# Antibody Fv variants against Listeria YajD

The Fv covers a surface of the putative HNH nuclease YajD from Listeria that is built around a short strand and the loop leading into it. On one side lies a largely hydrophobic helix face followed by a proline-containing loop. On the other, a second helix presents a phenylalanine among polar residues.

Target sequence: MNGSKKRIIENGKSKLVPVGYVTNQRKAFEKERARTESERTKFYKSRTWQKCRYHQLLKEPLCERCLSDGVITQAVIVHHIIDTYTSIGWDKRMDPENLESICFSCHNKETFQKKAPPPN

Starting Fv: VH: EVQLVQSGAEVKKPGSSVKVSCKASGYDFLIFSIHWVRQAPGQGLEWIGEIITGYGLANYNQKFKDRATLTVDKSTSTAYMELSSLRSEDTAVYYCARIKDFGPGGLALGIWGQGTLVTVSS VL: DIQMTQSPSSVSASVGDRVTITCKASQGISSALAWYQQKPGKSPKLLIYAGDNLESGVPSRFSDSGSGTDFTLTISSLQPEDFATYFCQQAYNKRLTFGGGTKVEIK

Predicted complex (target, then binder):
């Protein structure tokens, strides 16, 4: 820990602040991220999404990833192929071509490798 | 209301077969697997297998693979578990079960049939 | 297969006691664990799933802690209706496996 102070640039100006200080730009970024997270959470809890998920699992009840390896496994999660954290993925959040039926273990493997927490 | 209703108790001789039924109601039978789990008297729970009802395809515990057969009748929303070459060790309550729901609960079994006692005695 | 080791096999306790039951998975299962209560002659009843989610109608005195491989079911103040056998289950892999059970008995 570098003691009690660090130098930062905020609003184009240099100033000395305590270690652990959060800039106004950083505060604004984190506030927008929290609002975006709220919108995603609201979507995944919506009746519209629940019906979409149900329809996808009715159409493809098998884990598509296990099936590609010749393994028959019941799907329990509908996964967005293009992540809904992206603009394109968000626009395609209801597009059947952007949906994949997967099992819990395949979902966990992908989450550990590169993705945000599963949406449900 | 989601329900799984099983066939009644059976008394069987060693070497014979038993077929237990599990009738589902109150949900879309073809979207959820049916799991089969047994419990010998005073013992824990043992997974026999699952039937993926939409495809009629089963996954088995290796212990039962050669003796257990899981099937479905889609028209009656009924799953069946048949166990052959019965031994006294097969005396147990046999349950059908379904997962609670899709999503983060994974494979937690939220819905259980009432159980079917199968007694194997000479 | 993922082995589930549950302990103790039995607990002798009184109404009002705090009871803890442990469950250990042979490999990581994230938070994908379920707890069941079973009374004699009855089907297992789901209590807790996916970590600390209580099933509808389950009293708040039941709780789960842990993740990965080590999990604990806690009954904070034992009630007369809680004398039963309890099982854990890994809900992670399609080849379902259960703990051996813990019988909670009146002292």

Numbering is sequential along each chain and follows no antibody scheme. Binder residues carry VH or VL, and unprefixed residues belong to the target. The first helix contributes Arg53, Tyr54, Leu57 and Leu58, followed by Pro61 and Leu62. The central loop runs from Val71 to Gln74, the strand holds Val76 and Ile77, and the second helix carries Phe104.

All structures and effects on binding described here are computed, and none is measured. Each step is compared with the reference, the best design up to that point.

## 1. VH S33E

Carrying VH S33E, the modelled complex appears far less stable than the starting one. VH Ser33, in CDR-H1, sits against target Gln74 and hydrogen-bonds to it, partly through backbone. The variant cannot be placed reliably, so its contacts are unknown, but a long, charged glutamate probably fits poorly in this close polar site. The starting design remains the reference.

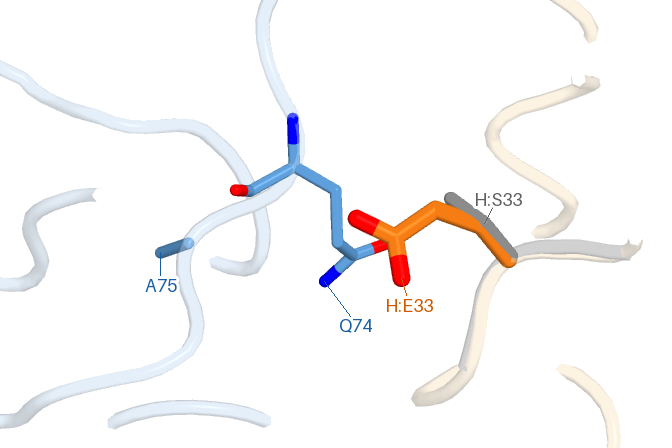
VH S33E laid onto the earlier design's pose, with the old side chain in gray, the new one in orange, and target Gln74 and Ala75 in blue. Here and below, any dashes link polar atoms that lie close in one sampled model; the text follows the consensus of the predictions, so the two can differ.

## 2. VH G54S

Given VH G54S, predicted binding rises. VH Gly54 in CDR-H2 has no lasting contact with the target, whereas serine just reaches Pro61. Elsewhere, VH Ser33 loses its packing and backbone hydrogen bond with Gln74, and VH Tyr55 loses a hydrogen bond to Glu60. These contacts do not readily explain the gain, though serine may help by making the loop less flexible. The edit is carried forward.

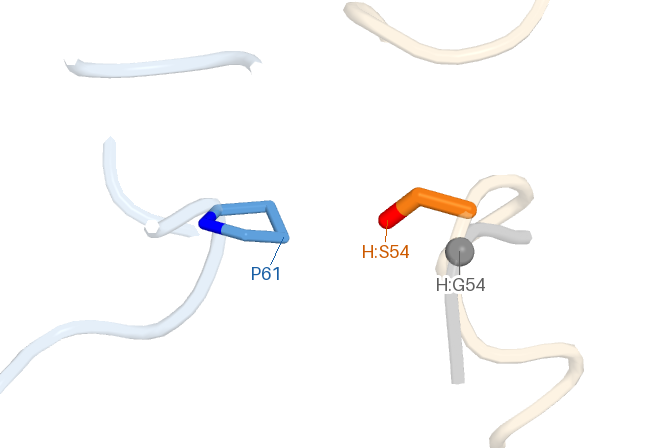
VH G54S beside target Pro61.

## 3. VH F102I

The binder receives VH F102I, and the predicted outcome is an improvement. In CDR-H3, VH Phe102 rests on target Tyr54, Leu57 and Val76, where the first helix meets the strand. Isoleucine keeps these partners and also lies against Arg53. Its compact, branched shape seems to suit the patch better than a flat ring. This variant becomes the reference.

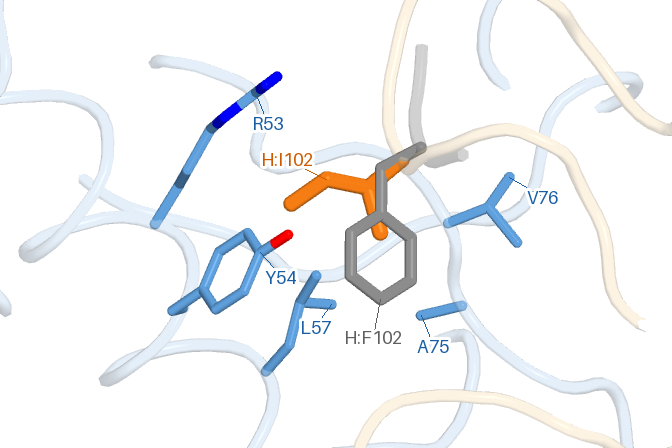
VH F102I among target Arg53, Tyr54, Leu57 and Val76.

## 4. VH I102W

The modelled interaction of the VH I102W variant loses a great deal of strength against the reference. Tryptophan still meets target Arg53, Leu57 and Val76 but gives up Tyr54, while VH Ser33 regains its backbone hydrogen bond to Gln74. The indole is probably too bulky to settle where isoleucine does, so extra hydrophobic surface brings no benefit. VH Ile102 stays.

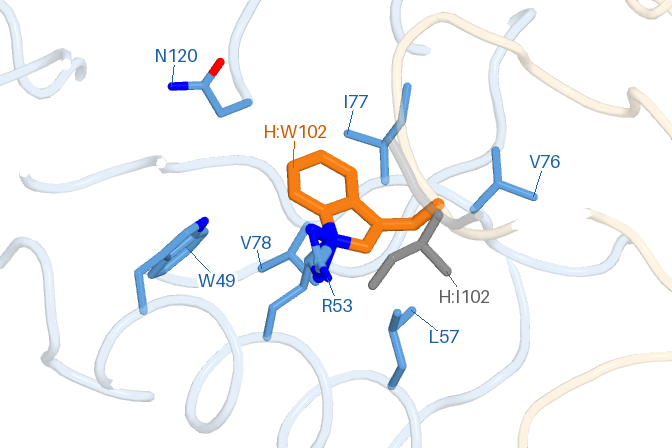
VH I102W with target residues including Trp49, Arg53, Leu57 and Val76.

## 5. VH I52F and VH I102F

The variant with VH I52F and VH I102F is predicted to perform far worse than the reference. VH Ile52 in CDR-H2 normally nestles against target Leu62, Ile72, Thr73 and Gln74, while VH Ile102 bridges helix and strand. With rings at both positions, no dependable binding geometry emerges. Crowding is a plausible cause, but this step cannot divide the loss between the edits. Neither is kept.

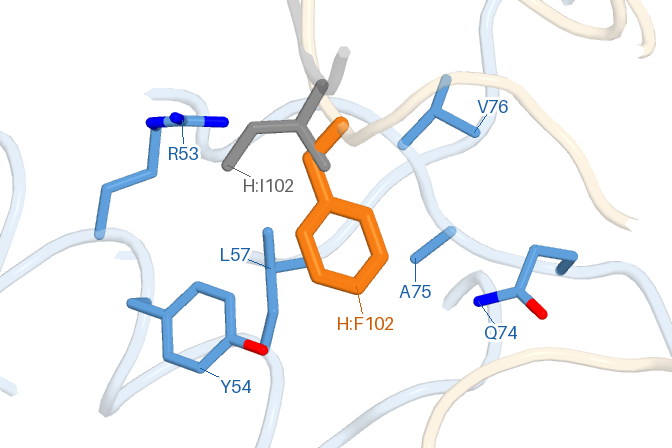
VH I102F, one edit of the pair, with target Arg53, Tyr54, Leu57 and Gln74 to Val76.

## 6. VL N93D

VL N93D yields a binder expected to grip the target more firmly than the reference. VL Asn93 in CDR-L3 makes no persistent contact, and aspartate only grazes target Ser105. So light a touch hardly accounts for the result. The new negative charge may complement a helix that carries Lys109, although no salt bridge is seen. The edit joins the reference.

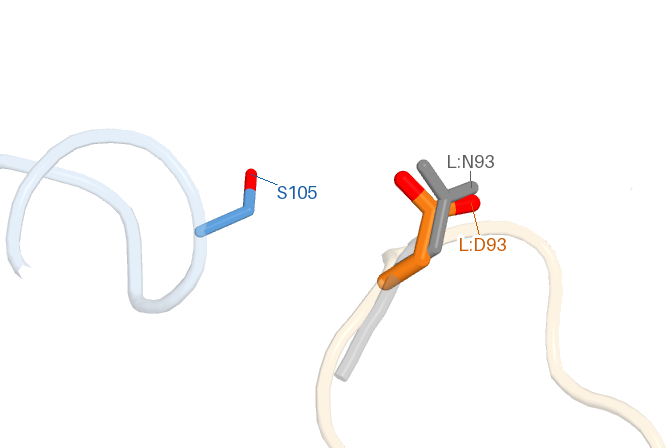
VL N93D beside target Ser105.

## 7. VH I102F

With VH I102F alone, the computed complex appears less stable than the reference. Phenylalanine contacts target Arg53, Leu57 and Val76 but lacks isoleucine's contact with Tyr54, and VH Leu107 comes away from Val76. The ranking agrees with step 3, and isoleucine is retained. The loss is milder than in step 5, which suggests that VH I52F added to the damage there, though the backgrounds differ by VL N93D.

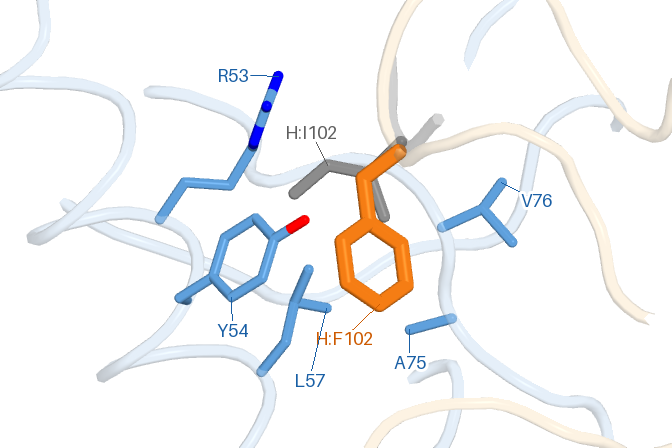
VH I102F among target Arg53, Tyr54, Leu57 and Val76.

## 8. VH G103V and VH G106I

Given VH G103V and VH G106I, predicted binding drops sharply. In the reference, VH Gly103 ties CDR-H3 to the target strand through a backbone-to-backbone hydrogen bond with Val76. Valine loses that bond and leans on Arg53 instead. At VH position 106, isoleucine turns a faint contact with target Phe104 into real packing, but VH Ile102 and VH Leu107 both leave Val76.

Glycine permits backbone shapes that branched residues resist, so the pair may bend the loop away from the strand. Both edits are discarded.

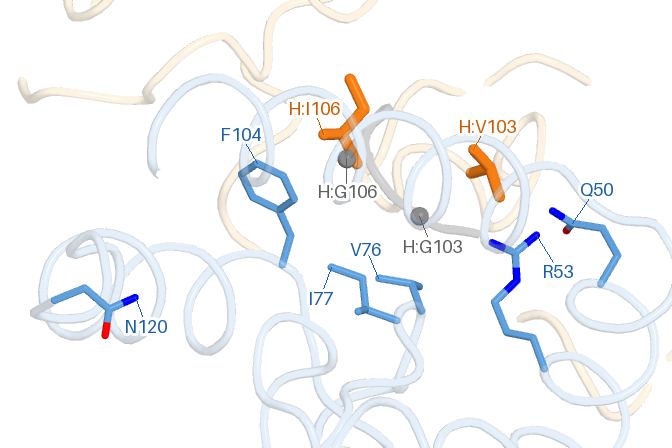
VH G103V and VH G106I with target residues including Arg53, Val76, Ile77 and Phe104.

## 9. VH I102E and VL K94N

VH I102E and VL K94N are made together, and the outcome is a steep decline in computed binding. Glutamate holds none of the contacts of VH Ile102, despite the positive Arg53 in that patch. VL Lys94 in CDR-L3 hydrogen-bonds to the target Ile72 backbone and to Thr73, which it also lies against, whereas the shorter asparagine scarcely reaches Thr73.

VH Gly103 and VH Leu107 also release Val76, and VL Tyr92 leaves Phe104. A charge in a hydrophobic site and a loss of reach could each contribute. The reference is unchanged.

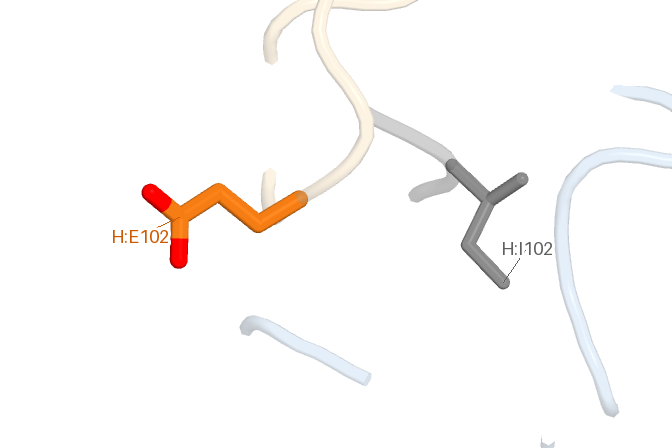
VH I102E with the old binder laid onto the new pose and no target residue near enough to draw.

## 10. VH I52T and VL Y92H

Against the target, the variant with VH I52T and VL Y92H is predicted to fare much worse than the reference. VH Ile52 covers target Leu62 and the central loop, and VL Tyr92 in CDR-L3 lies across Phe104, Ser105 and Asn108. The variant's placement is too uncertain to assign contacts. Both replacements are smaller and more polar, so they may weaken packing in separate regions, but their individual effects are unresolved. Neither goes forward.

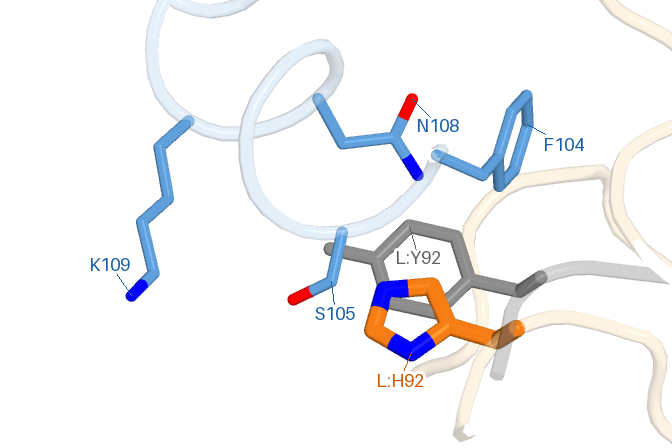
VL Y92H with target Phe104, Ser105, Asn108 and Lys109.

## 11. VH G103M

VH G103M gives a binder modelled to hold the target less firmly than the reference. Methionine gains contact with target Ile77 but forfeits the backbone hydrogen bond to Val76, and VL Tyr92 slips off Ser105. The same bond disappears with valine in step 8, which suggests that a sizeable side chain here interferes with pairing to the strand. VH Gly103 is retained.

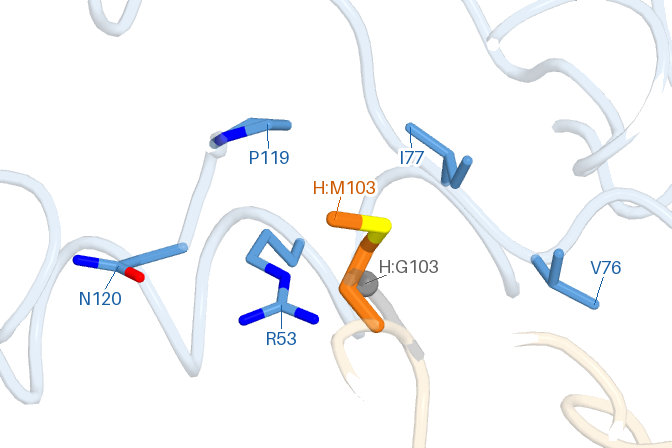
VH G103M with target residues including Arg53, Val76 and Ile77.

## 12. VH I31L and VH G105I

Carrying VH I31L and VH G105I, the predicted complex appears more stable than the reference. In CDR-H1, leucine covers target Tyr54, Leu57 and Leu58 as isoleucine does, but without the backbone hydrogen bond to Gln74. In CDR-H3, VH Ile105 brushes target Phe104, where glycine has no regular partner. A hydrogen bond from VH Asp101 to Tyr54 is also lost.

The contacts offer no clear explanation, and this step alone cannot credit either edit. Both enter the reference.

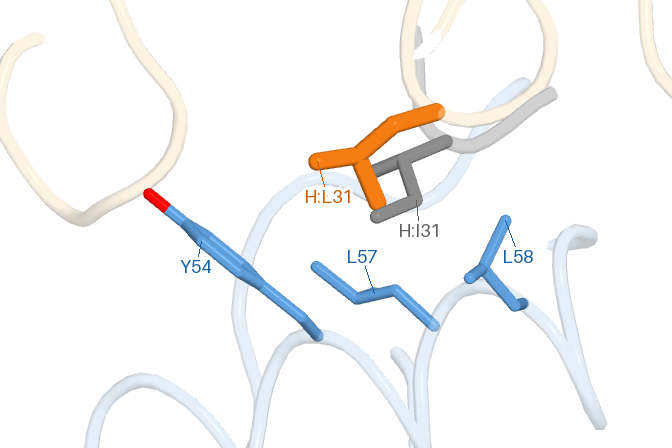
VH I31L against target Tyr54, Leu57 and Leu58.

## 13. VL K94L

With VL K94L, computed binding drops. A leucine side chain cannot replace lysine's hydrogen bonds to the target Ile72 backbone and Thr73, and it finds no stable contact of its own. VL Tyr92 loses Phe104 and Ser105, and VH Leu107 loses Val76, although VH Pro104 gains His107. Together with step 9, this suggests that the central loop favors a long hydrogen-bond donor here. Lysine stays.

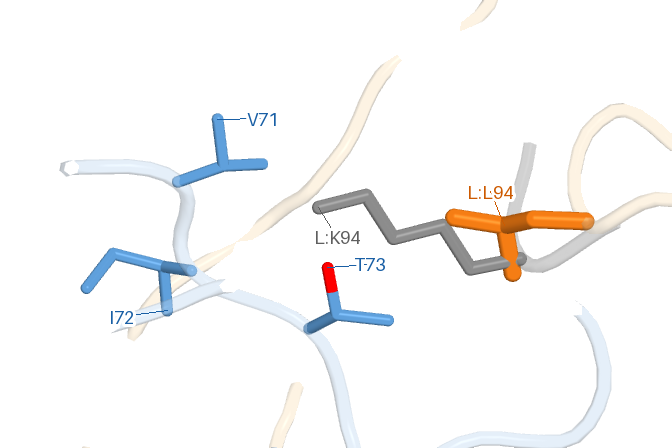
VL K94L beside target Val71, Ile72 and Thr73.

## 14. VL A91G

The edit is VL A91G, and the predicted outcome is a large decline. Alanine and glycine at this CDR-L3 position both merely skim target Phe104, so the direct contact explains little.

The differences lie in VH. VH Ile102 loses Arg53 and Tyr54, while VH Asp101 gains a salt bridge to the former and a hydrogen bond to the latter. VH Ser33 trades its hydrogen bond to Gln74 for packing. The alanine methyl may support the arrangement of neighbouring loops, and it is kept.

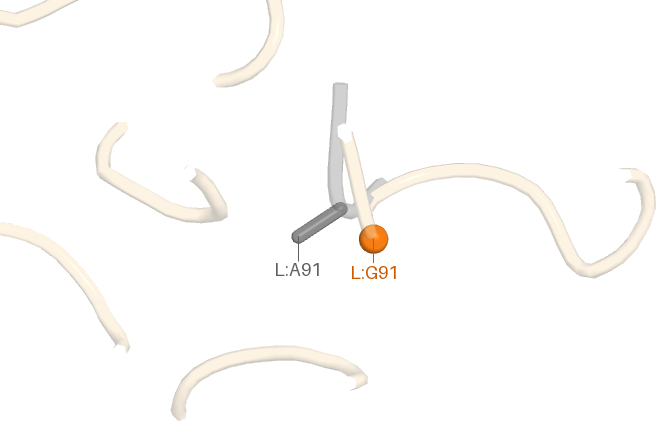
VL A91G, with no target residue close enough to be shown.

## 15. VH P104L

The modelled interaction of the VH P104L variant keeps about the strength of the reference. VH Pro104 in CDR-H3 lightly touches target Ile77, Phe104 and His107, and leucine sits more fully against Ile77 and His107. The added packing may be offset by the loss of proline's rigidity. With no clear gain, the edit is not adopted.

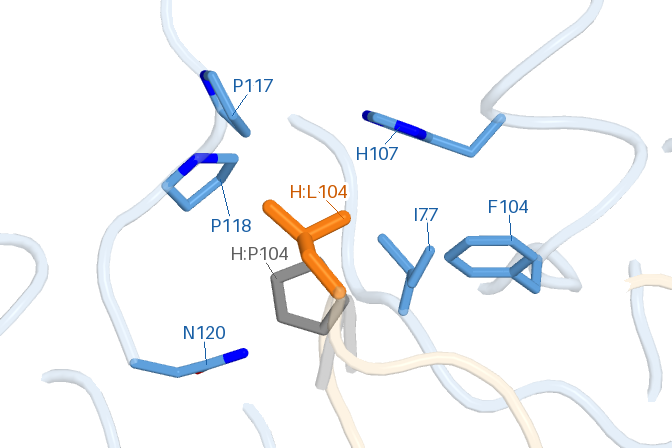
VH P104L with target residues including Ile77, Phe104 and His107.

## 16. VH Y55A

The VH Y55A variant is predicted to perform roughly on par with the reference. VH Tyr55 in CDR-H2 lies over target Pro61 and Leu62, while alanine retains only a glancing contact with Leu62. VH Leu107 also leaves Val76. These contacts apparently add little net stability, so even a large ring at an interface need not be an anchor. The reference keeps its tyrosine.

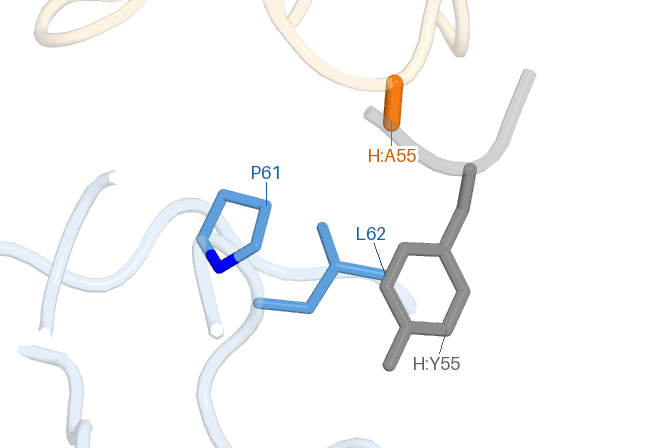
VH Y55A beside target Pro61 and Leu62.

## 17. VH L31I

VH L31I yields a binder expected to grip about as firmly as the reference. Isoleucine covers the same target Tyr54, Leu57 and Leu58 and restores the backbone hydrogen bond to Gln74. Because this reverses one edit of step 12 at no clear cost, VH G105I is the likelier source of that gain. VH Leu31 remains.

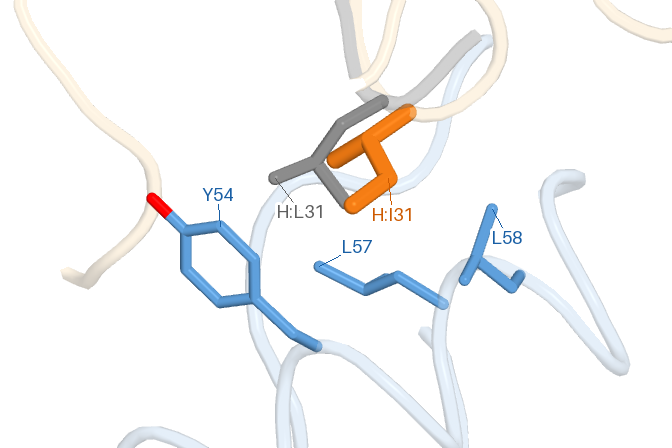
VH L31I against target Tyr54, Leu57 and Leu58.

## The top-ranked design

The best design in the series is the reference from step 12, carrying VH I31L, VH G54S, VH F102I, VH G105I and VL N93D. Its predicted binding is far better than that of the starting Fv, and its interface is modelled with confidence.

Final Fv: VH: EVQLVQSGAEVKKPGSSVKVSCKASGYDFLLFSIHWVRQAPGQGLEWIGEIITSYGLANYNQKFKDRATLTVDKSTSTAYMELSSLRSEDTAVYYCARIKDIGPIGLALGIWGQGTLVTVSS VL: DIQMTQSPSSVSASVGDRVTITCKASQGISSALAWYQQKPGKSPKLLIYAGDNLESGVPSRFSDSGSGTDFTLTISSLQPEDFATYFCQQAYDKRLTFGGGTKVEIK

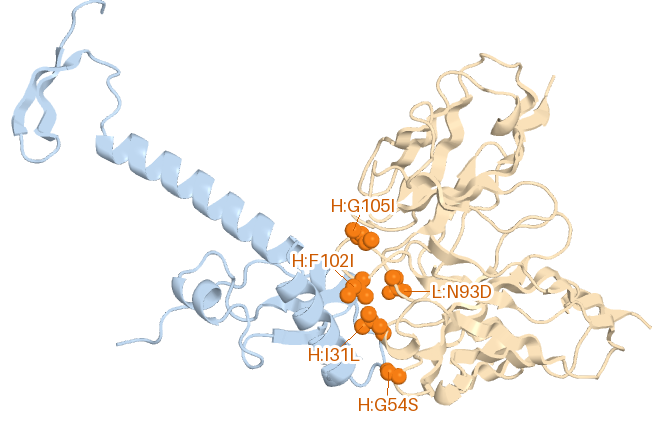
The whole final complex, with the target in pale blue, the binder in pale orange and the side chains that differ from the start as orange spheres.

## What this target wants from a binder

The predictions favor medium-sized aliphatic side chains against the first helix and the adjoining strand. Isoleucine at VH 102 outranks phenylalanine and, by a wide margin, tryptophan, while leucine and isoleucine serve about equally at VH 31. Glycine is favored at VH 103, where the backbone pairs with target Val76.

Along the central loop, the favored set is a small polar serine at VH 33 for Gln74, a long lysine donor at VL 94 for Ile72 and Thr73, and isoleucine at VH 52. At the second helix, it is tyrosine at VL 92, flanked by alanine at VL 91 and aspartate at VL 93. The evidence for VH 52 and VL 92 comes only from paired edits. Serine at VH 54 and probably isoleucine at VH 105 help despite modest contact, while VH 55 tolerates alanine and VH 104 tolerates leucine.

The predictions argue against glutamate at VH 33, aromatic bulk or probably negative charge at VH 102, sizeable side chains at VH 103, glycine at VL 91, and loss of the hydrogen bonds at VL 94.